Mutational analysis of a nanobody designed against a tetratricopeptide repeat protein

The target is a tetratricopeptide repeat protein from unclassified Armatimonadota.

Target sequence: MVAAFLALAFPVGPAQWEALQADTQRRMEVHPQSAWAKQAHIDTTVAFGTTVMNDLTAKPMDKYPKALALYRVALSLDPDQPEAKANSEMIIGIYESLGRPVPTGS

Starting nanobody, numbered sequentially along the chain: EVQLVESGGGLVQPGGSLRLSCAASGFTIQFYSIAWFRQAPGKEREFVAESNPLGEPNYGASVVGRFTMSRDDSKNTVYLQMNSLRAEDTAVYYCAAGNYYRRGREYDYWGQGTLVTVSS

This is the structural model for those sequences.
Amino acid sequence: MVAAFLALAFPVGPAQWEALQADTQRRMEVHPQSAWAKQAHIDTTVAFGTTVMNDLTAKPMDKYPKALALYRVALSLDPDQPEAKANSEMIIGIYESLGRPVPTGS
Amino acid sequence: EVQLVESGGGLVQPGGSLRLSCAASGFTIQFYSIAWFRQAPGKEREFVAESNPLGEPNYGASVVGRFTMSRDDSKNTVYLQMNSLRAEDTAVYYCAAGNYYRRGREYDYWGQGTLVTVSS
């Protein structure tokens, strides 16, 4: 919760998001039994993905693969995370409806 | 309430230009295919142009090279620049939006139309 609120209160760029995500990843790895550390990483990764998605000035062909990769990281930790599931399905649906290969990068 | 509102129609001479706008409210166009159709009296509705959710345009054969479609997701609006207009372009022009989740491309929302008349 705090990470998502801080992201909204502090307009940050991609490098700051990447640093925050890396920090939550390290905390989760150091504390593998901590549900709090795992949830913080999930929440930060989803918020990063949604920030990428919400950039209405970015080209869809650039932002959708990046957002999808971020949502997939979150879903690997919580397959039922509602925002990541809904938004990844929406991105996948766009590519499938157009007969295009779904992005597979990380 | 979902709406598509076309504007910019009018009377123009052959060879002239018009710019149509379609403003959407009640939903975001970012994830939709947005299309222009036209219908002249006594004729079937004809596909004019489309912008898919990846921002790629597609045009009907009768207008390719003369019309240019664009979209501005941040303003929730699409545009149709119509150049080199001909008498056969006279029609009511409709904006339509189709949900990308559906197979078989169906348009869920339609505007009221704007009249374009190309006449000497």
């Amino acid at each position: 919760m705090v990470a998502a609120f801080l992201a909204l209160a502090f307009p940050v760029g991609p490098a700051q998001w990447e640093a925050l995500q890396a920090d939550t990843q390290r905390r989760m790895e150091v504390h593998p039994q901590s549900a709090w550390a795992k949830q913080a990483h999930i929440d930060t990764t989803v918020a990063f993905g949604t920030t990428v998605m919400n950039d209405l000035t970015a080209k869809p062909m650039d932002k959708y693969p990046k957002a999808l990769a971020l949502y997939r990281v979150a879903l690997s930790l919580d397959p039922d995370q509602p925002e990541a599931k809904a938004n990844s399905e929406m991105i996948i649906g766009i590519y499938e409806s157009l007969g295009r290969p779904v992005p597979t990068g990380s | 309430e979902v709406q598509l509102v076309e504007s910019g129609g009018g009377l123009v001479q052959p060879g002239g230009s018009l710019r149509l706008s379609c403003a959407a409210s009640g939903f975001t166009i970012q994830f939709y295919s947005i299309a222009w159709f036209r219908q002249a009296p006594g004729k079937e509705r004809e596909f004019v142009a489309e912008s898919n959710p990846l921002g790629e345009p597609n045009y009907g054969a009768s207008v390719v090279g003369r019309f240019t479609m664009s979209r501005d997701d941040s303003k929730n609006t699409v545009y149709l620049q119509m150049n080199s207009l001909r008498a056969e372009d006279t029609a009511v022009y409709y904006c339509a939006a189709g949900n990308y989740y559906r197979r078989g491309r169906e348009y869920d929302y339609w505007g009221q139309g704007t009249l374009v008349t190309v006449s000497s």

Every structure and every effect on binding described here comes from computation, not from experiment.

The first trial applies L54A/R105Q to the starting design. Binder L54, in CDR2, packs against target M61, Y64, I94, Y95 and L98, while R105 only grazes target L98. When the pair is applied, predicted contact with the target weakens sharply. The variant has no reliable bound structure, plausibly because alanine cannot fill the hydrophobic space that leucine occupies.

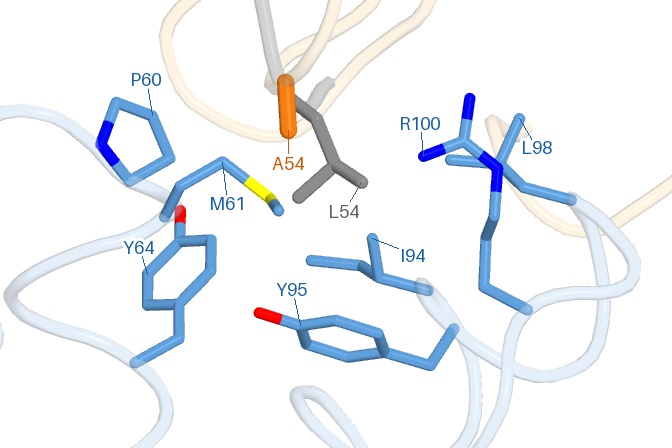
L54A overlaid on the earlier pose near target M61, Y64 and I94, with the old side chain gray, the new one orange and target residues blue. Dashes in these pictures mark polar contacts in a single prediction; the text goes by what most predictions agree on, which may be fewer bonds.

Trial 2, L54V/Y100I, changes the same leucine along with Y100 in CDR3, which lies against target M90, G93 and I94 and makes a backbone hydrogen bond to S97. Under these mutations, computed affinity falls steeply. No dependable pose emerges. Both replacements stay hydrophobic but are smaller and branch near the backbone, so they may lack the necessary reach.

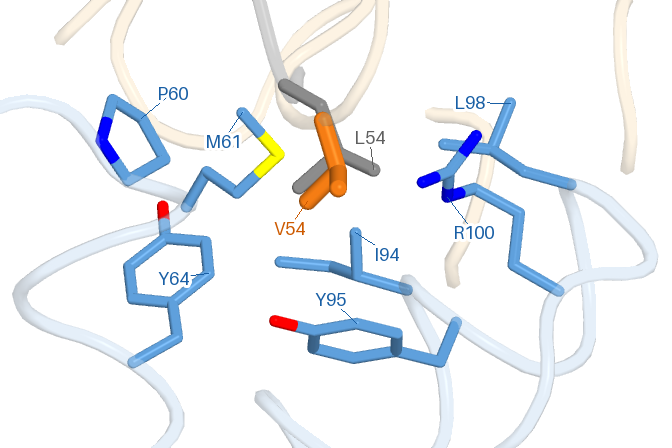
L54V among target M61, Y64, I94, Y95 and L98.

In trial 3, N52F/Y101F alters the binder's contacts with target L98 and M90, respectively. The variant is predicted to be far less able to bind. Its placement is uncertain. Y101F removes only a hydroxyl, so the bulky ring replacing N52 is the likelier cause.

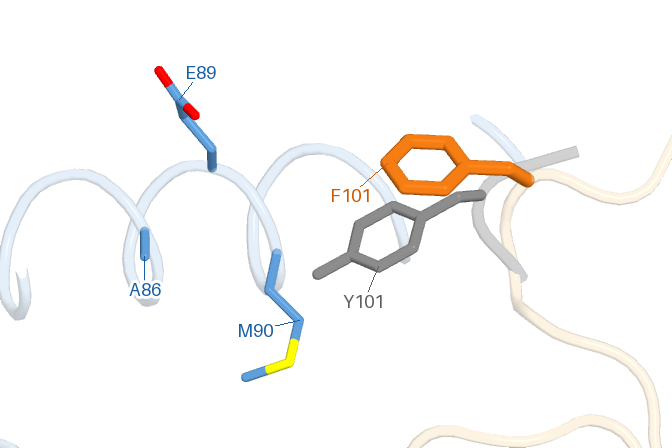
Y101F beside target A86, E89 and M90.

Trial 4 tests P53V/Y100W. Binder P53 touches target I94, and Y100 covers target M90, G93 and I94. Introducing the pair increases predicted affinity, and the variant becomes the working design. V53 and W100 keep their predecessors' contacts, including the backbone bond to target S97, and framework S74 now meets target L56. The broader indole may better cover the helix surface that target G93 leaves open, although the gain cannot be assigned to either mutation.

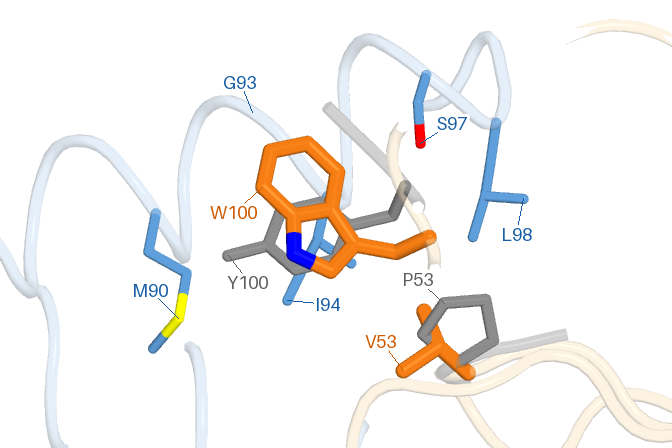
P53V/Y100W against target M90, G93, I94 and S97.

Trial 5, V53F/L54W, enlarges binder V53, which rests on target I94, and L54 in its hydrophobic pocket. After this change, the binder is expected to bind much more loosely. No credible complex is obtained, perhaps because two adjacent aromatic side chains overfill the space.

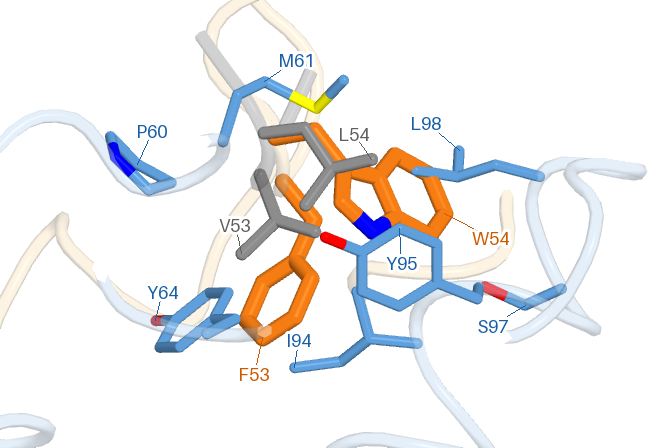
V53F/L54W overlaid on the earlier pose near target Y64, I94 and L98.

Trial 6 combines F31I/L54G. In the working design, F31 of CDR1 contacts target M90, and L54 retains its five partners. Per the model, the pair probably impairs recognition severely. The pose is unresolved. Glycine would empty the pocket and loosen the loop, which could suffice as an explanation.

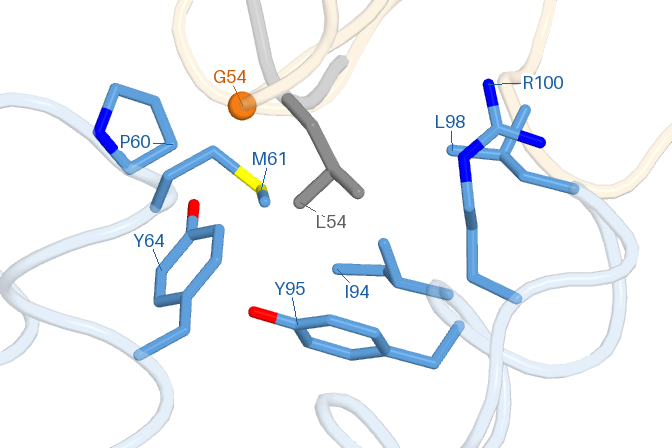
L54G overlaid on the earlier pose near target M61, Y64 and Y95.

Trial 7, N52Q/L54V, lengthens one binder residue that touches target L98 and shortens another. When it is applied, modelled contact with the target weakens greatly. The model cannot place the binder with confidence. Both substitutions are conservative, suggesting that CDR2 depends on shape as well as chemistry.

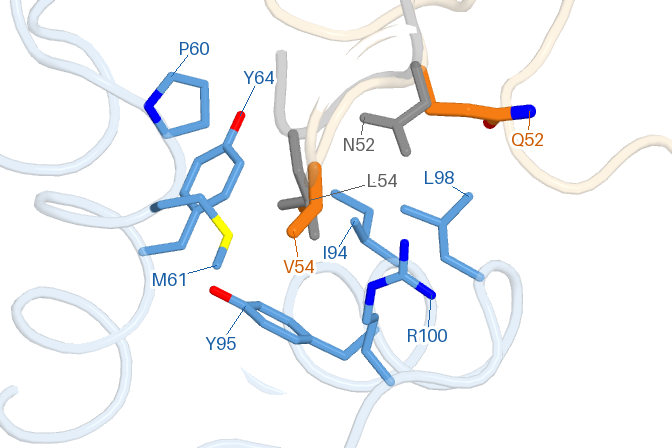
N52Q/L54V overlaid on the earlier pose near target I94, L98 and R100.

Trial 8 introduces Q30I/F31V/N52D/V53I. Binder Q30 packs against target L56 and hydrogen-bonds to target Y64 and the M53 backbone, while F31, N52 and V53 contact target M90, L98 and I94, respectively. Under this set, predicted affinity drops heavily. No trustworthy pose remains. Lost hydrogen bonds or a new charge beside a leucine could contribute, but the four effects are inseparable.

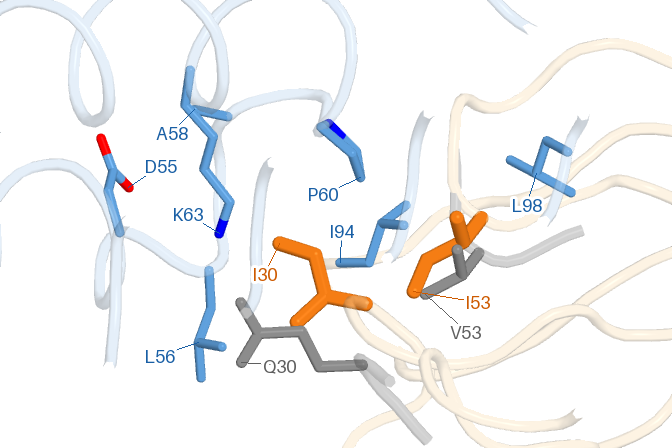
Q30I and V53I with target L56, K63, I94 and L98.

In trial 9, F31L/N52Q replaces binder residues touching target M90 and L98. The variant is predicted to leave the binder much less able to engage the target. Its bound arrangement is undetermined. Leucine preserves hydrophobic character at position 31, so suspicion falls tentatively on the longer amide at 52.

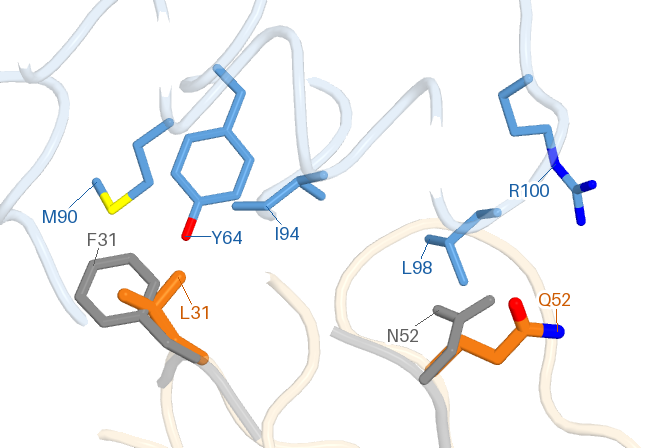
F31L/N52Q overlaid on the earlier pose near target M90 and L98.

Trial 10, Q30V/F31V, changes the hydrogen-bonding Q30 and its neighbor, which rests on target M90. Introducing the two valines decreases computed affinity. Here a pose survives: V31 still reaches target M90, but V30 merely brushes target L56 and Y64 and forms neither hydrogen bond. Poorer contact at position 30 may account for the decline, though the lost ring could also matter.

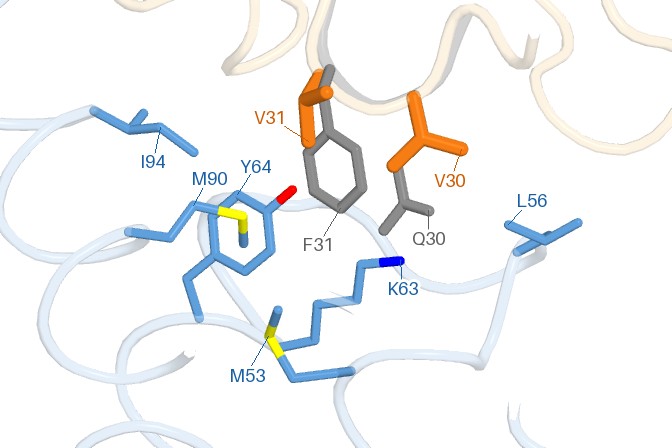
Q30V/F31V near target M53, L56, Y64 and M90.

Trial 11 applies N52L/V53R where the binder meets target L98 and I94. After these mutations, the binder is expected to bind far more weakly. No convincing pose is found. Arginine would put a long, charged side chain against nonpolar I94, and leucine would remove any polar support that N52 gives its loop.

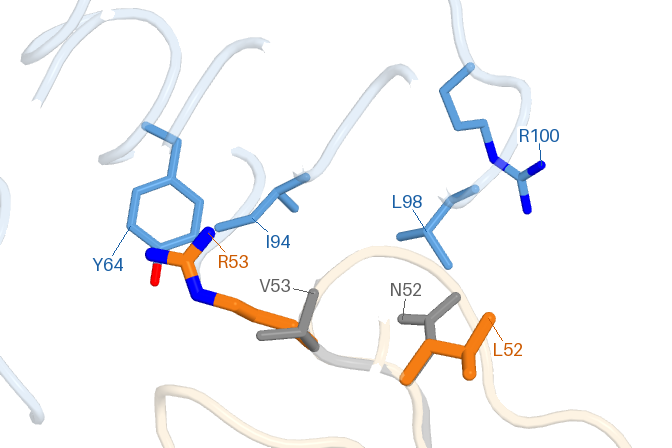
N52L/V53R overlaid on the earlier pose near target I94, L98 and R100.

Trial 12, N52Y/L54D, changes the binder's asparagine beside target L98 and its pocket leucine. Per the model, recognition probably suffers greatly. The complex is poorly defined, consistent with the cost of burying a carboxylate among hydrophobic residues. The tyrosine may add crowding.

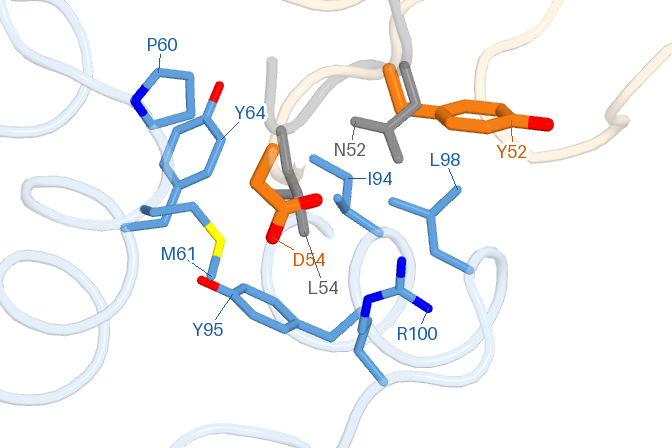
N52Y/L54D overlaid on the earlier pose near target M61, I94 and L98.

Trial 13, F31Y/L54V, adds a hydroxyl to the ring on target M90 and trims the pocket leucine. When both are applied, contact is expected to weaken markedly. Again no reliable pose results. L54V has now accompanied large losses with three different partners, which implicates the valine without isolating it.

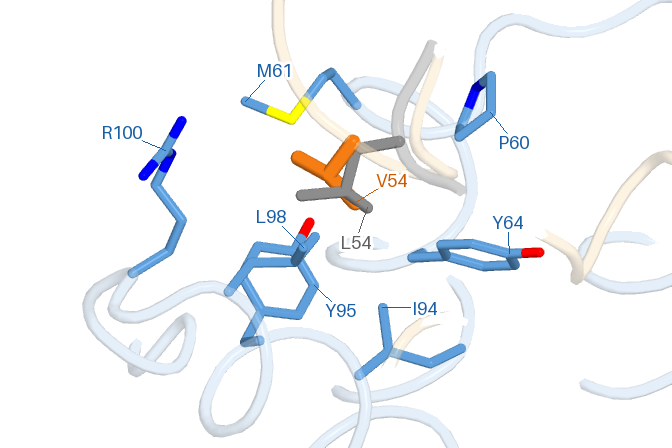
L54V overlaid on the earlier pose near target Y64, I94 and Y95.

Trial 14 tests F31V/N52W/E56D/W100Y. Binder F31 and W100 both touch target M90, N52 touches target L98, and E56 forms a salt bridge with target R100. Under these mutations, modelled affinity goes down steeply. The binder has no settled position. V31 and Y100 each occur in designs that keep a pose, pointing toward the bulky W52 or the shortened acid at 56.

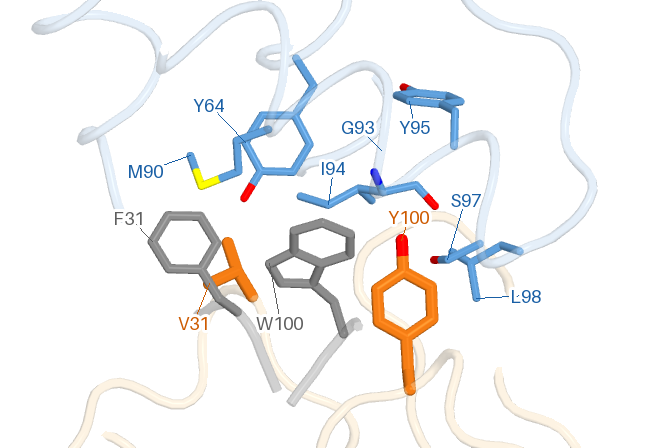
F31V and W100Y overlaid on the earlier pose near target M90, G93 and I94.

Trial 15, N52D/L54A/G55K/E56W, rewrites much of CDR2, including its contact with target L98, the pocket leucine, a glycine that skims target P60 and the salt bridge. The variant is predicted to be far less capable of binding. No pose is well supported, probably because hydrophobic packing, charge pairing and loop shape are disturbed together.

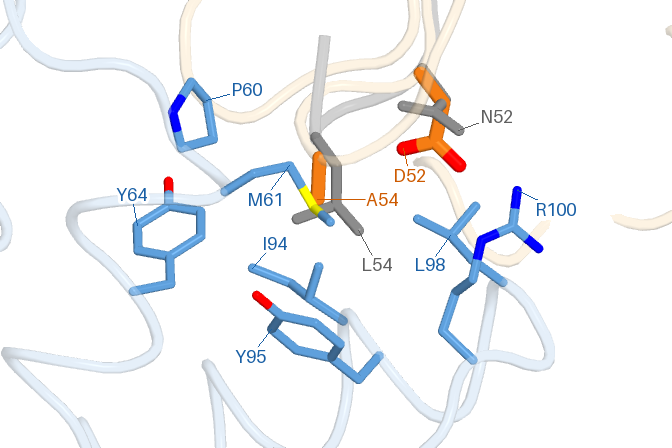
N52D and L54A overlaid on the earlier pose near target Y64, L98 and R100.

Trial 16 makes F31L/S33H in CDR1. Binder F31 contacts target M90, whereas S33 has no consistent partner. Introducing the pair raises predicted affinity, and this variant becomes the working design. L31 keeps the M90 contact and H33 reaches target L98, although W100 loses its backbone bond to target S97. The added histidine packing may outweigh that loss. The result also shows that L31 can be accommodated, adding to the suspicion of N52Q in trial 9.

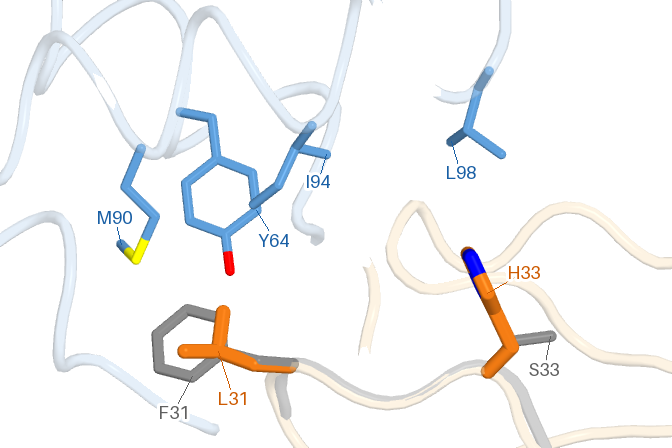
F31L/S33H near target M90, I94 and L98.

Trial 17 applies Q30N/I34M/N99H/Y101E. Binder Q30 touches target L56 and hydrogen-bonds to target M53 and Y64, while the other three, including Y101 by this stage, make no persistent target contact. After these mutations, the binder is predicted to bind more tightly, and all four are retained. N30 still packs against target L56 but lacks both hydrogen bonds, and M34, H99 and E101 make no steady contact. The contacts do not explain the gain, but it suggests that lost hydrogen bonds alone do not explain trial 10.

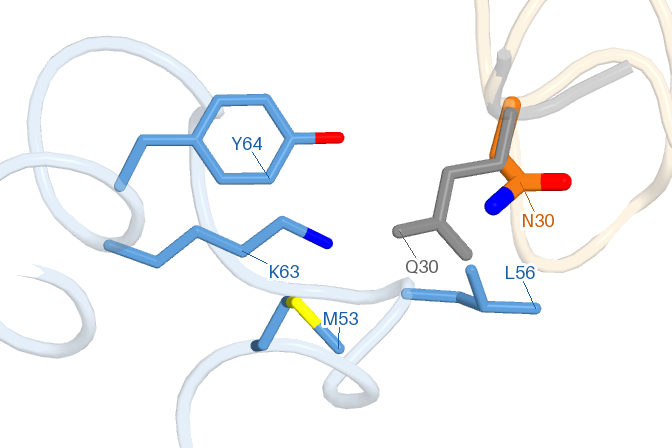
Q30N near target M53, L56, K63 and Y64.

The best design overall carries Q30N/F31L/S33H/I34M/P53V/N99H/Y100W/Y101E. It has a confidently modelled interface and is predicted to bind far better than the starting nanobody.

Final sequence: EVQLVESGGGLVQPGGSLRLSCAASGFTINLYHMAWFRQAPGKEREFVAESNVLGEPNYGASVVGRFTMSRDDSKNTVYLQMNSLRAEDTAVYYCAAGHWERRGREYDYWGQGTLVTVSS

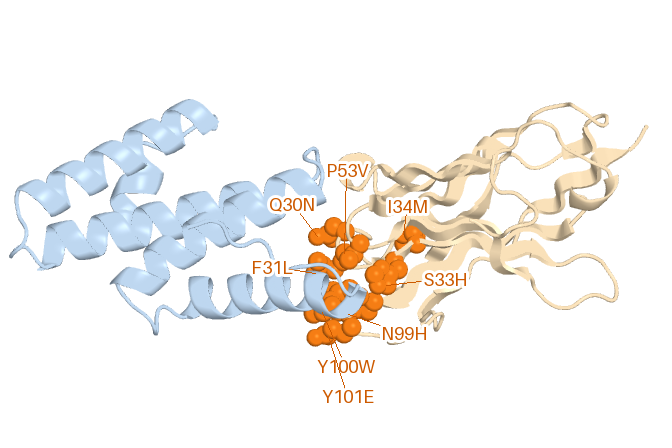
The whole final complex, with the target pale blue, the binder pale orange and side chains that differ from the start as orange spheres.

The predictions favor a binder that closely fits the target's hydrophobic helical surface. At its center, binder position 54 favors leucine against target M61, Y64, I94, Y95 and L98. Around it, the preferred arrangement has a broad aromatic at 100 over target M90, G93, I94 and S97, a compact nonpolar residue at 53 on I94, and a medium hydrophobic residue at 31 on M90. Binder N52 and H33 meet target L98, an amide at 30 and S74 meet target L56, and E56 pairs with target R100.

The predictions disfavor shrinking, enlarging or charging binder position 54, replacing N52, and placing an aromatic or charged residue at 53. Because every trial combines mutations, these preferences are inferences. Overall, they favor preserving N52, L54 and E56 while refining the surrounding CDR1 and CDR3 positions.